Side-chain swaps in an antibody Fv directed at an HTH cro/C1-type domain-containing protein

The target is a bacterial HTH cro/C1-type domain-containing protein: MSMKNPPHPGLVVLGECIEPFGLSITDAATALGVTRNTLSELVNGKRGISPEMAVRLAKVFGGTEDGWLVQQAHYELAQVRRDQIKVRRLHVA

The starting Fv, with VH and VL each numbered sequentially, is: VH: QVQLQQSGPRLVRPSQTLSLTCAISGDSITSRITNFSWIRQSPSRGLEWLGRTLYVNIWINDYAVSVKSRITVNPDTSRNQFTLQLNSVTPEDTALYYCARIDFLLRSDDKFYWGQGTLVTVSS VL: QSALTQPASVSGSPGQSITISCTGTSSGGVSRRYVTWYQQHPDKAPKVLLYYASKRASGVSSRFSGSKSGNTASLTISGLQAEDQADYHCSSLTRSRATVFGGGTKLTVL

In silico complex, binder last:
Amino acid sequence: MSMKNPPHPGLVVLGECIEPFGLSITDAATALGVTRNTLSELVNGKRGISPEMAVRLAKVFGGTEDGWLVQQAHYELAQVRRDQIKVRRLHVA
Amino acid sequence: QVQLQQSGPRLVRPSQTLSLTCAISGDSITSRITNFSWIRQSPSRGLEWLGRTLYVNIWINDYAVSVKSRITVNPDTSRNQFTLQLNSVTPEDTALYYCARIDFLLRSDDKFYWGQGTLVTVSS
Amino acid sequence: QSALTQPASVSGSPGQSITISCTGTSSGGVSRRYVTWYQQHPDKAPKVLLYYASKRASGVSSRFSGSKSGNTASLTISGLQAEDQADYHCSSLTRSRATVFGGGTKLTVL
């Protein structure tokens, strides 16, 4: 589902995967097979969900790999300042 | 299909240790991240969460403050079960005890399983 | 006293809607995001109806809905039926990763 102003996907990981189990960032990172710093950067919005992370999230916490990636894509599209992109449709015969 | 089967004594004397076992079939207790919990129910206190164990390459335990000094929850991966030990029981520990597998993950499709319940009476 | 307060009883007639509240104390440190609602018939284990305050568990009728406002979560049962007569419990998480339950609400269908 696309939201007009979606939260950073890392906040979604924090609120849907980590907090419901009372996990520390370190324990959740261990479960995902990544470093604590990698997961910390994700949940603090300094890093997006990569394809590899999407696979890890789906395997460990559920959802689908595509679902996690689409959520990241929707977030990135919502950050685009469309009014600053001045282009015209190209008409091709 | 996942099922939780409880076992243990129905009568325990005051000052002894209450021990209950919850055996899980249909899935491994280490195959996913989920809470394996003990919950009890009495007419005077209602539902009361006692504690949980959770596997994330190590076992993490959390216990209710009210019983923290007396409780241990032990996973046993070889038997695919987890146990409750509650030390120094009194008649106020008389209750219907449940084990449960509780998964609060929004995106998980297989979330909540409860054992059948074991009524434990603490009496001389 | 539970950190989550529910009314002891509520009643309604078939076809009506009823609402059961679950209110956390300001000192309890109880999350409103992770509120779970359970239905319990006599001599049976509790069954989860809602989690995350408003998400229905698999197989639960859309007649059950949840909401939250301030320190209060609410369970609403619309189109009340005789089989809805049961005890209803709420639970949530504390800051210390413990689960707490409300005192329970007995629903009578008249």

All structures and outcomes described here are computed predictions, and none has been tested experimentally.

The first trial combines VH I33W with VH L54I, and the predicted consequence is greatly weakened binding. In the starting design, VH I33 in CDR-H1 rests against the hydrophobic target residues F21, V60 and F61, while VH L54 in CDR-H2 also meets F21. The variant cannot be placed reliably on the target. Tryptophan may be too bulky for this patch, although the trial does not separate the two swaps.

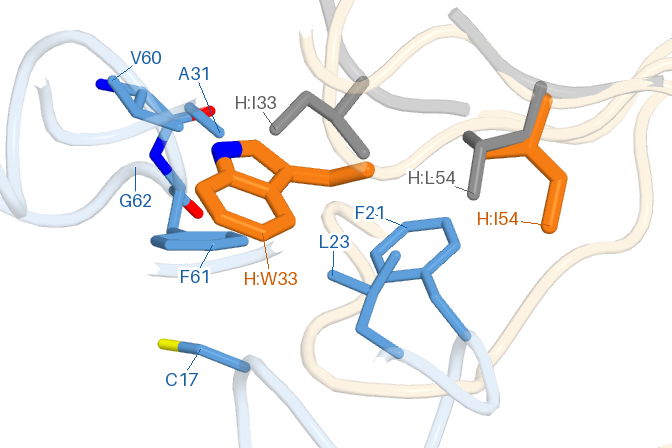
VH I33W and L54I overlaid on the earlier pose near target F21, V60 and F61, with old side chains gray, new ones orange and target residues blue. Only one of the repeated predictions is pictured each time, with dashes for its possible hydrogen bonds; only those that persist from model to model count as bonds in the text.

Given VH I33S alone, the second trial yields sharply diminished predicted binding. No dependable pose replaces the isoleucine's contacts with target F21, V60 and F61. Serine is small and polar, and presumably cannot cover this nonpolar surface.

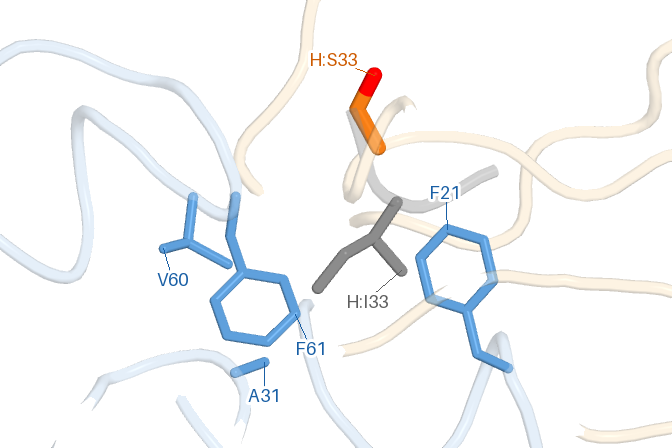
VH I33S overlaid on the earlier pose, beside target F21, V60 and F61.

If the binder is given VH R52F, as in the third trial, it is expected to bind worse. The CDR-H2 arginine donates a hydrogen bond to the backbone of target F21, which a phenylalanine side chain cannot do. That loss is a plausible cause, though the variant's placement is uncertain.

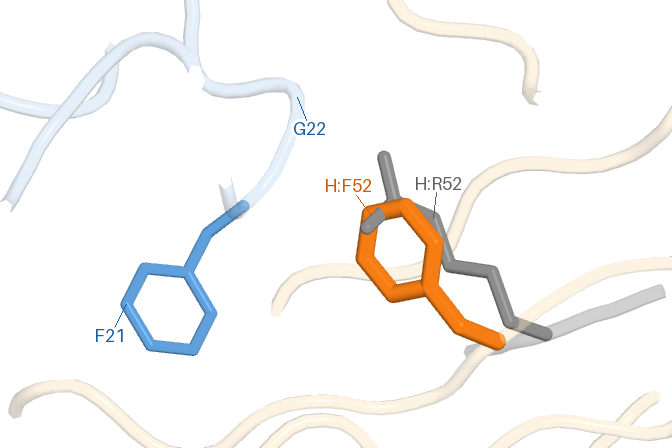
VH R52F with target F21 and G22.

In the fourth trial, predicted binding by the VH L54T variant trails far behind that of the starting design. Threonine is shorter and more polar than leucine and may fail to reproduce its contact with target F21, but no trustworthy pose is available to confirm this. The starting sequence remains the best design so far.

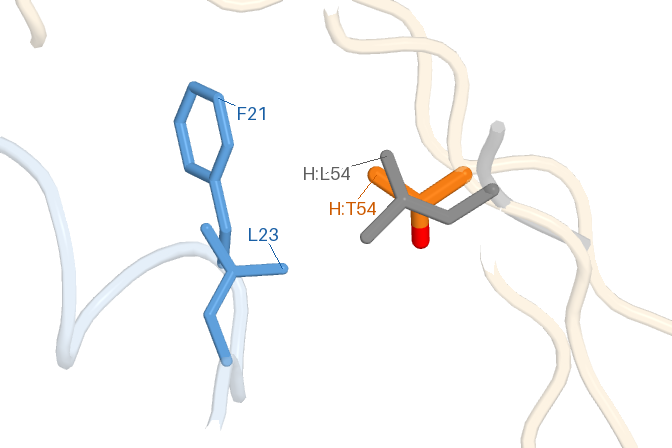
VH L54T with target F21 and L23.

The sequence containing VL Y34F, in the fifth trial, is predicted to bind more tightly. This CDR-L1 tyrosine lies against target E19 and P20 and hydrogen bonds to E19 and the G15 backbone. Phenylalanine keeps the packing and gives up the hydrogen bonds. The ring therefore seems to be the useful part, perhaps because the hydroxyl's bonds do not repay the cost of removing it from water. The swap is carried forward.

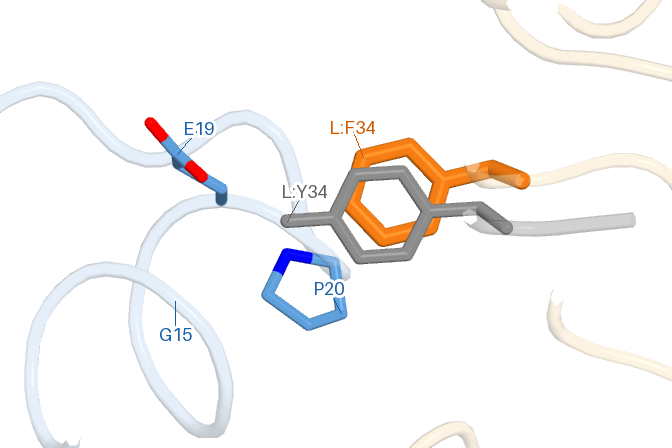
VL Y34F with target G15, E19 and P20.

The sixth trial introduces VH R107S, with the consequence that modelled binding is roughly preserved. The CDR-H3 arginine forms a salt bridge with target E16, hydrogen bonds to Q71 and touches G63 and W68, whereas serine has no persistent partner. Some other contacts lapse too, but CDR-H2 gains contacts with target G22, L23 and T30. These may compensate, or the arginine's interactions may be worth less than they appear. The swap is not kept.

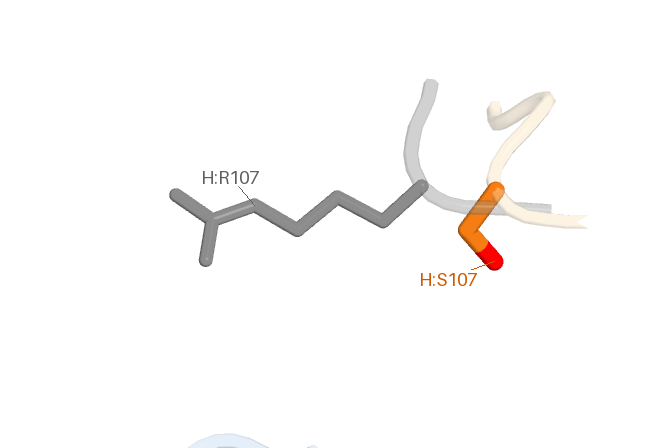
VH R107S, with the old binder overlaid on the new pose and no target residue near enough to draw.

Given VH L105M in the seventh trial, expected binding is essentially unaltered. Leucine at this CDR-H3 position reaches target F21 and F61, while methionine reaches only F21. Elsewhere, CDR-H2 gains packing as VH N35, L106 and R107 lose some. The position appears to tolerate another flexible hydrophobic residue without benefiting, and leucine stays.

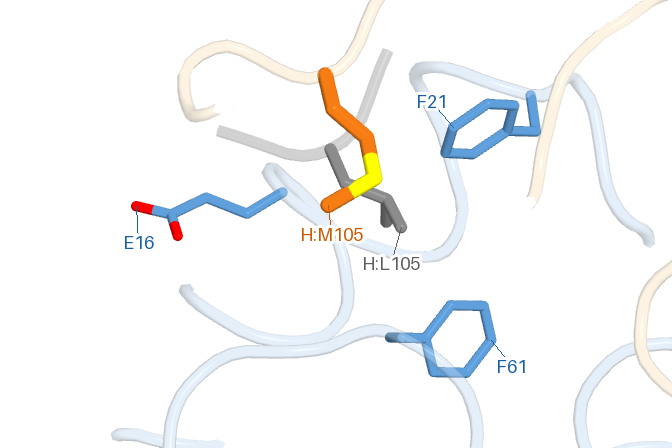
VH L105M with target E16, F21 and F61.

If the binder receives VH L54F, the eighth trial's swap, it is predicted to bind far worse. Leucine contacts target F21, and with phenylalanine the complex has no well-defined arrangement. Since both a smaller polar residue and a larger aromatic one fare badly, the position probably needs a particular size and shape as well as hydrophobicity.

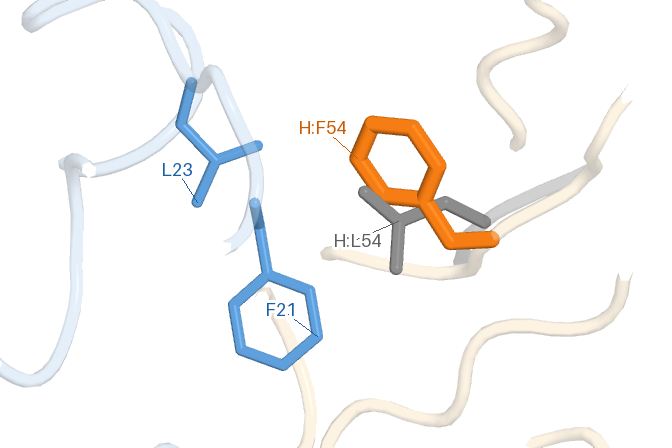
VH L54F overlaid on the earlier pose, beside target F21 and L23.

In the ninth trial, computed binding by the VH N35T variant resembles that of the best design so far. There the CDR-H1 asparagine sits against target F21, which threonine only grazes, and in the variant VL L93 picks up a contact with target P20. The asparagine's contribution seems modest, but the swap offers no advantage and is set aside.

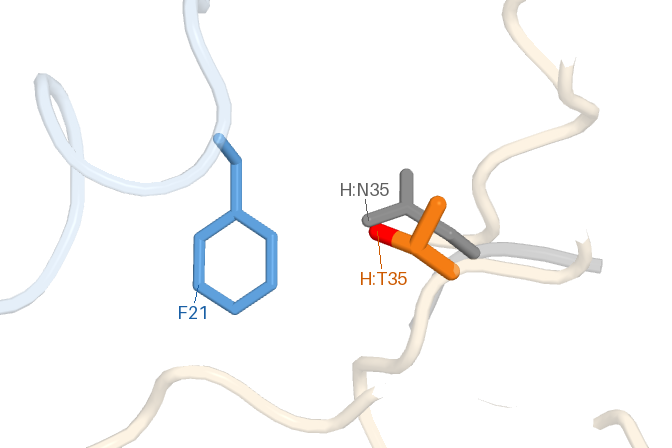
VH N35T with target F21.

The tenth trial's sequence, containing VH V56I, is predicted to bind about as tightly as the best design so far. The CDR-H2 valine touches target L23 and A31, while isoleucine keeps A31 and exchanges L23 for D27. The extra carbon apparently fits but merely redistributes the packing, so valine is retained.

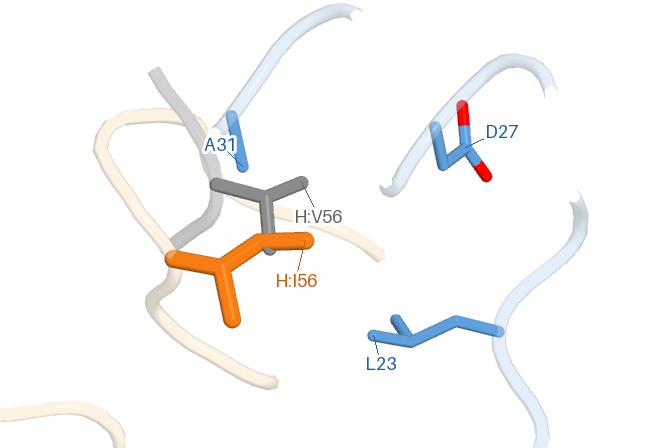
VH V56I with target L23, D27 and A31.

The eleventh trial pairs VH I33W with VH I60Y, and the computed consequence is much weaker binding. Beforehand, VH I33 covers target F21, V60 and F61, and VH I60 in CDR-H2 leans on target D27. Afterwards no credible pose emerges. Both variants with tryptophan at VH position 33 fare poorly, which suggests crowding, although neither tests that swap alone.

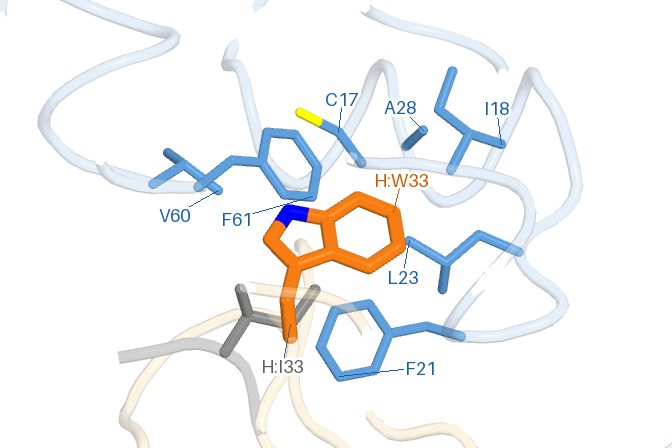
VH I33W overlaid on the earlier pose, among target residues including F21, V60 and F61.

Given VL R97G together with VL A98L in the twelfth trial, expected binding is improved. The CDR-L3 arginine lies against target G22 and hydrogen bonds to its backbone, while glycine scarcely reaches it. Neither alanine nor leucine at VL position 98 holds a target contact. The gains appear in the other chain, where VH V56 now meets target F61 and VH I58 meets target T30. The altered loop may let the Fv settle more favorably, but neither swap can be credited individually. Both are carried forward.

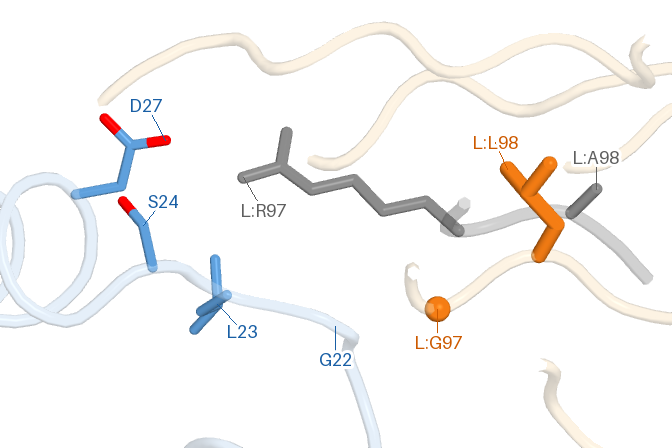
VL R97G and A98L with target G22, L23, S24 and D27.

If this design is given VH R52L, as in the thirteenth trial, it is expected to bind far worse. Arginine's hydrogen bond to the target F21 backbone disappears, and leucine establishes no lasting contact in its place. Together with the phenylalanine result, this suggests that hydrophobic bulk cannot replace a long hydrogen bond donor here.

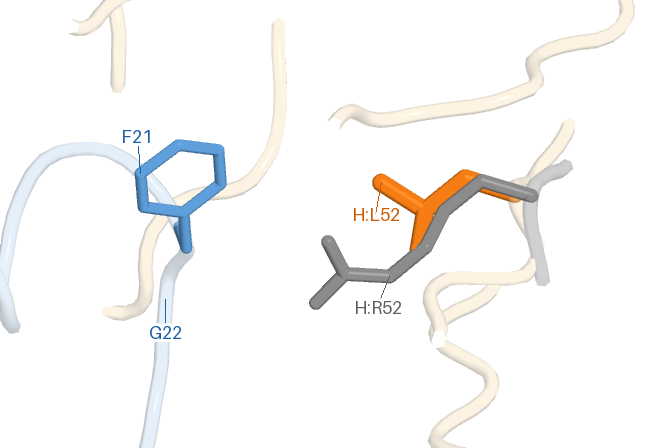
VH R52L with target F21 and G22.

In the fourteenth trial, predicted binding by the variant with VH R52E and VL R33M falls far short of the best design so far. VH R52 bonds to the target F21 backbone, while VL R33 in CDR-L1 bonds to the target G15 backbone and forms a salt bridge with E19. The variant has no reliable pose. Removing both positive charges and adding a negative one probably suits this acidic surface poorly, though each swap's share is unknown.

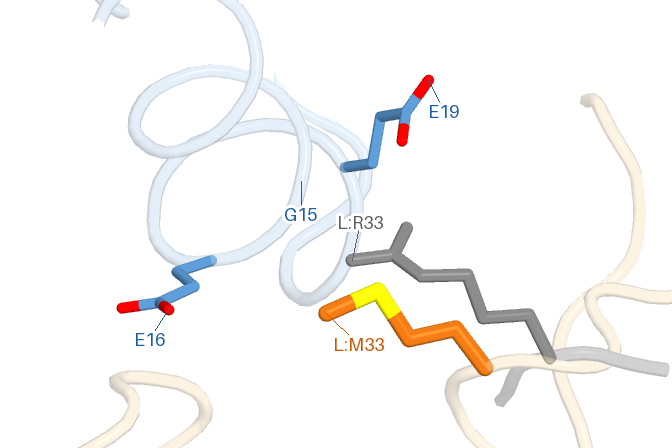
VL R33M overlaid on the earlier pose, beside target G15, E16 and E19.

The sequence containing VH D110L, in the fifteenth trial, is modelled as binding more tightly. Neither residue at this CDR-H3 position stays in contact with the target, so direct contacts do not explain the result. Elsewhere, VH F104 takes up packing against target F21 as VH L54 and L105 relinquish it, and VH I60 gains target L23. A change in loop conformation or the removal of a negative charge could be responsible. The swap is carried forward.

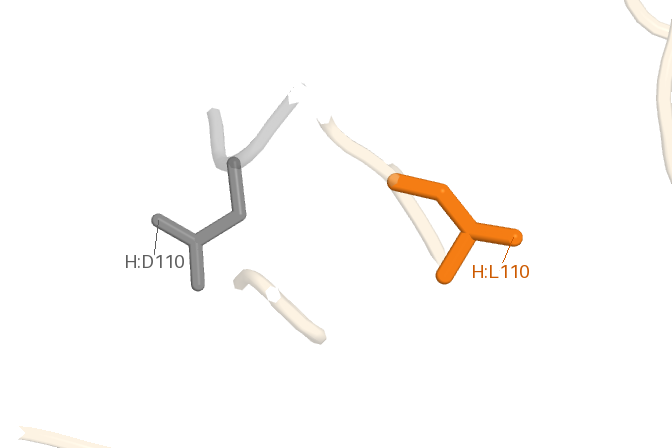
VH D110L, with the old binder overlaid on the new pose and no target residue near enough to draw.

The sixteenth trial combines VH N57G with VL R32L, and the predicted consequence is largely preserved binding. The CDR-H2 asparagine only brushes target A31 and V60, and glycine loses even that. VL position 32 has no stable target contact in either form. VH D62 also comes close to the like-charged target D27. Both swapped positions seem peripheral, and neither change is adopted.

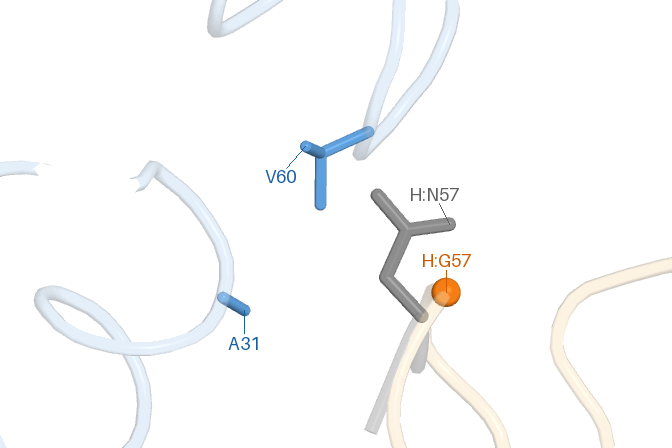
VH N57G with target A31 and V60.

Given VH I33L and VL R33L in the seventeenth trial, expected binding is severely diminished. In the best design so far, VH I33 rests on target F21 and F61, and VL R33 engages target G15 and E19. The variant's position on the target is unresolved. Leucine cannot supply the arginine's hydrogen bond or salt bridge, and it branches differently from isoleucine, so either swap could be at fault.

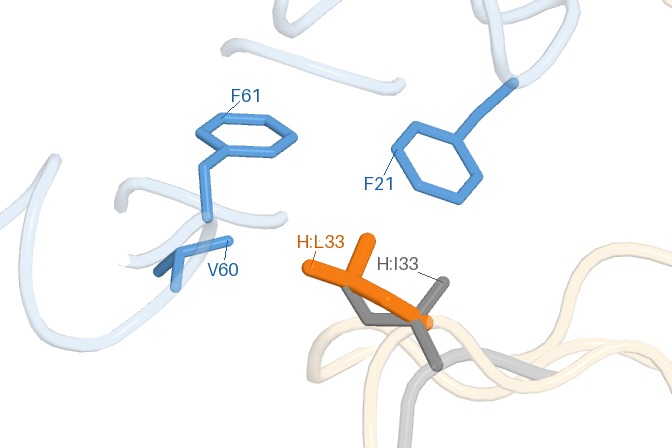
VH I33L with target F21, V60 and F61.

If the binder is given VH I33L with VH I60K, as in the eighteenth trial, it is predicted to bind far worse. Leucine still touches target F21 and F61, but lysine lies against target G22 and L23, where isoleucine meets L23 and D27. The pose shifts, and despite some new packing, VH R52 loses a hydrogen bond to the target G22 backbone, while VH L54 and V56 lose target L23 and A31, respectively. Lysine forms no salt bridge with target D27. Disturbance of CDR-H2 may explain the decline, which cannot be assigned to either swap alone.

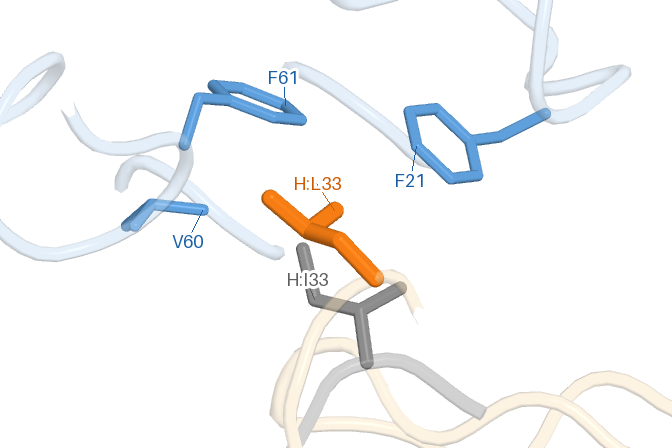
VH I33L beside target F21, V60 and F61.

The best design overall is that of the fifteenth trial, carrying VH D110L and VL Y34F, R97G and A98L. Its predicted binding is far better than that of the starting design, and its interface is modelled with moderate confidence.

Its sequence is: VH: QVQLQQSGPRLVRPSQTLSLTCAISGDSITSRITNFSWIRQSPSRGLEWLGRTLYVNIWINDYAVSVKSRITVNPDTSRNQFTLQLNSVTPEDTALYYCARIDFLLRSDLKFYWGQGTLVTVSS VL: QSALTQPASVSGSPGQSITISCTGTSSGGVSRRFVTWYQQHPDKAPKVLLYYASKRASGVSSRFSGSKSGNTASLTISGLQAEDQADYHCSSLTRSGLTVFGGGTKLTVL

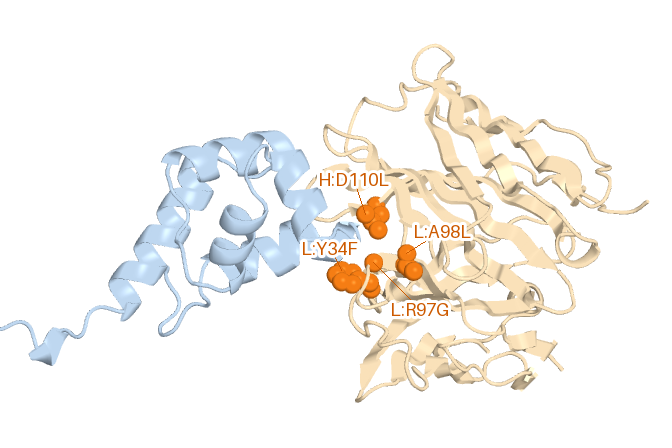
The whole final complex, with the target pale blue, the binder pale orange and side chains that differ from the start as orange spheres.

The predictions favor a binder that covers the target's hydrophobic surface around F21, L23, A31 and F61 with closely fitting nonpolar side chains. VH I33 and F104 meet target F21, and the aliphatic VH L54, V56, I58 and I60 extend the packing across target L23, D27, T30 and A31. Arginine is favored at VH position 52, where it bonds to the backbone of target F21 and G22. It is probably also favored at VL position 33, facing target G15 and E19, although that position is only varied in pairs. At VL position 34, phenylalanine suits target E19 and P20 better than tyrosine does.

The predictions disfavor serine at VH position 33, threonine or phenylalanine at VH position 54, and hydrophobic replacements for VH R52. Paired swaps also caution against tryptophan or leucine at VH position 33, tyrosine or lysine at VH position 60, and glutamate at VH position 52. VH positions 35, 56, 57, 105 and 107 tolerate the changes tried. Leucine at VH position 110 and the combination of VL G97 and L98 are favored despite making little or no target contact, apparently because they influence how the other residues sit against the target.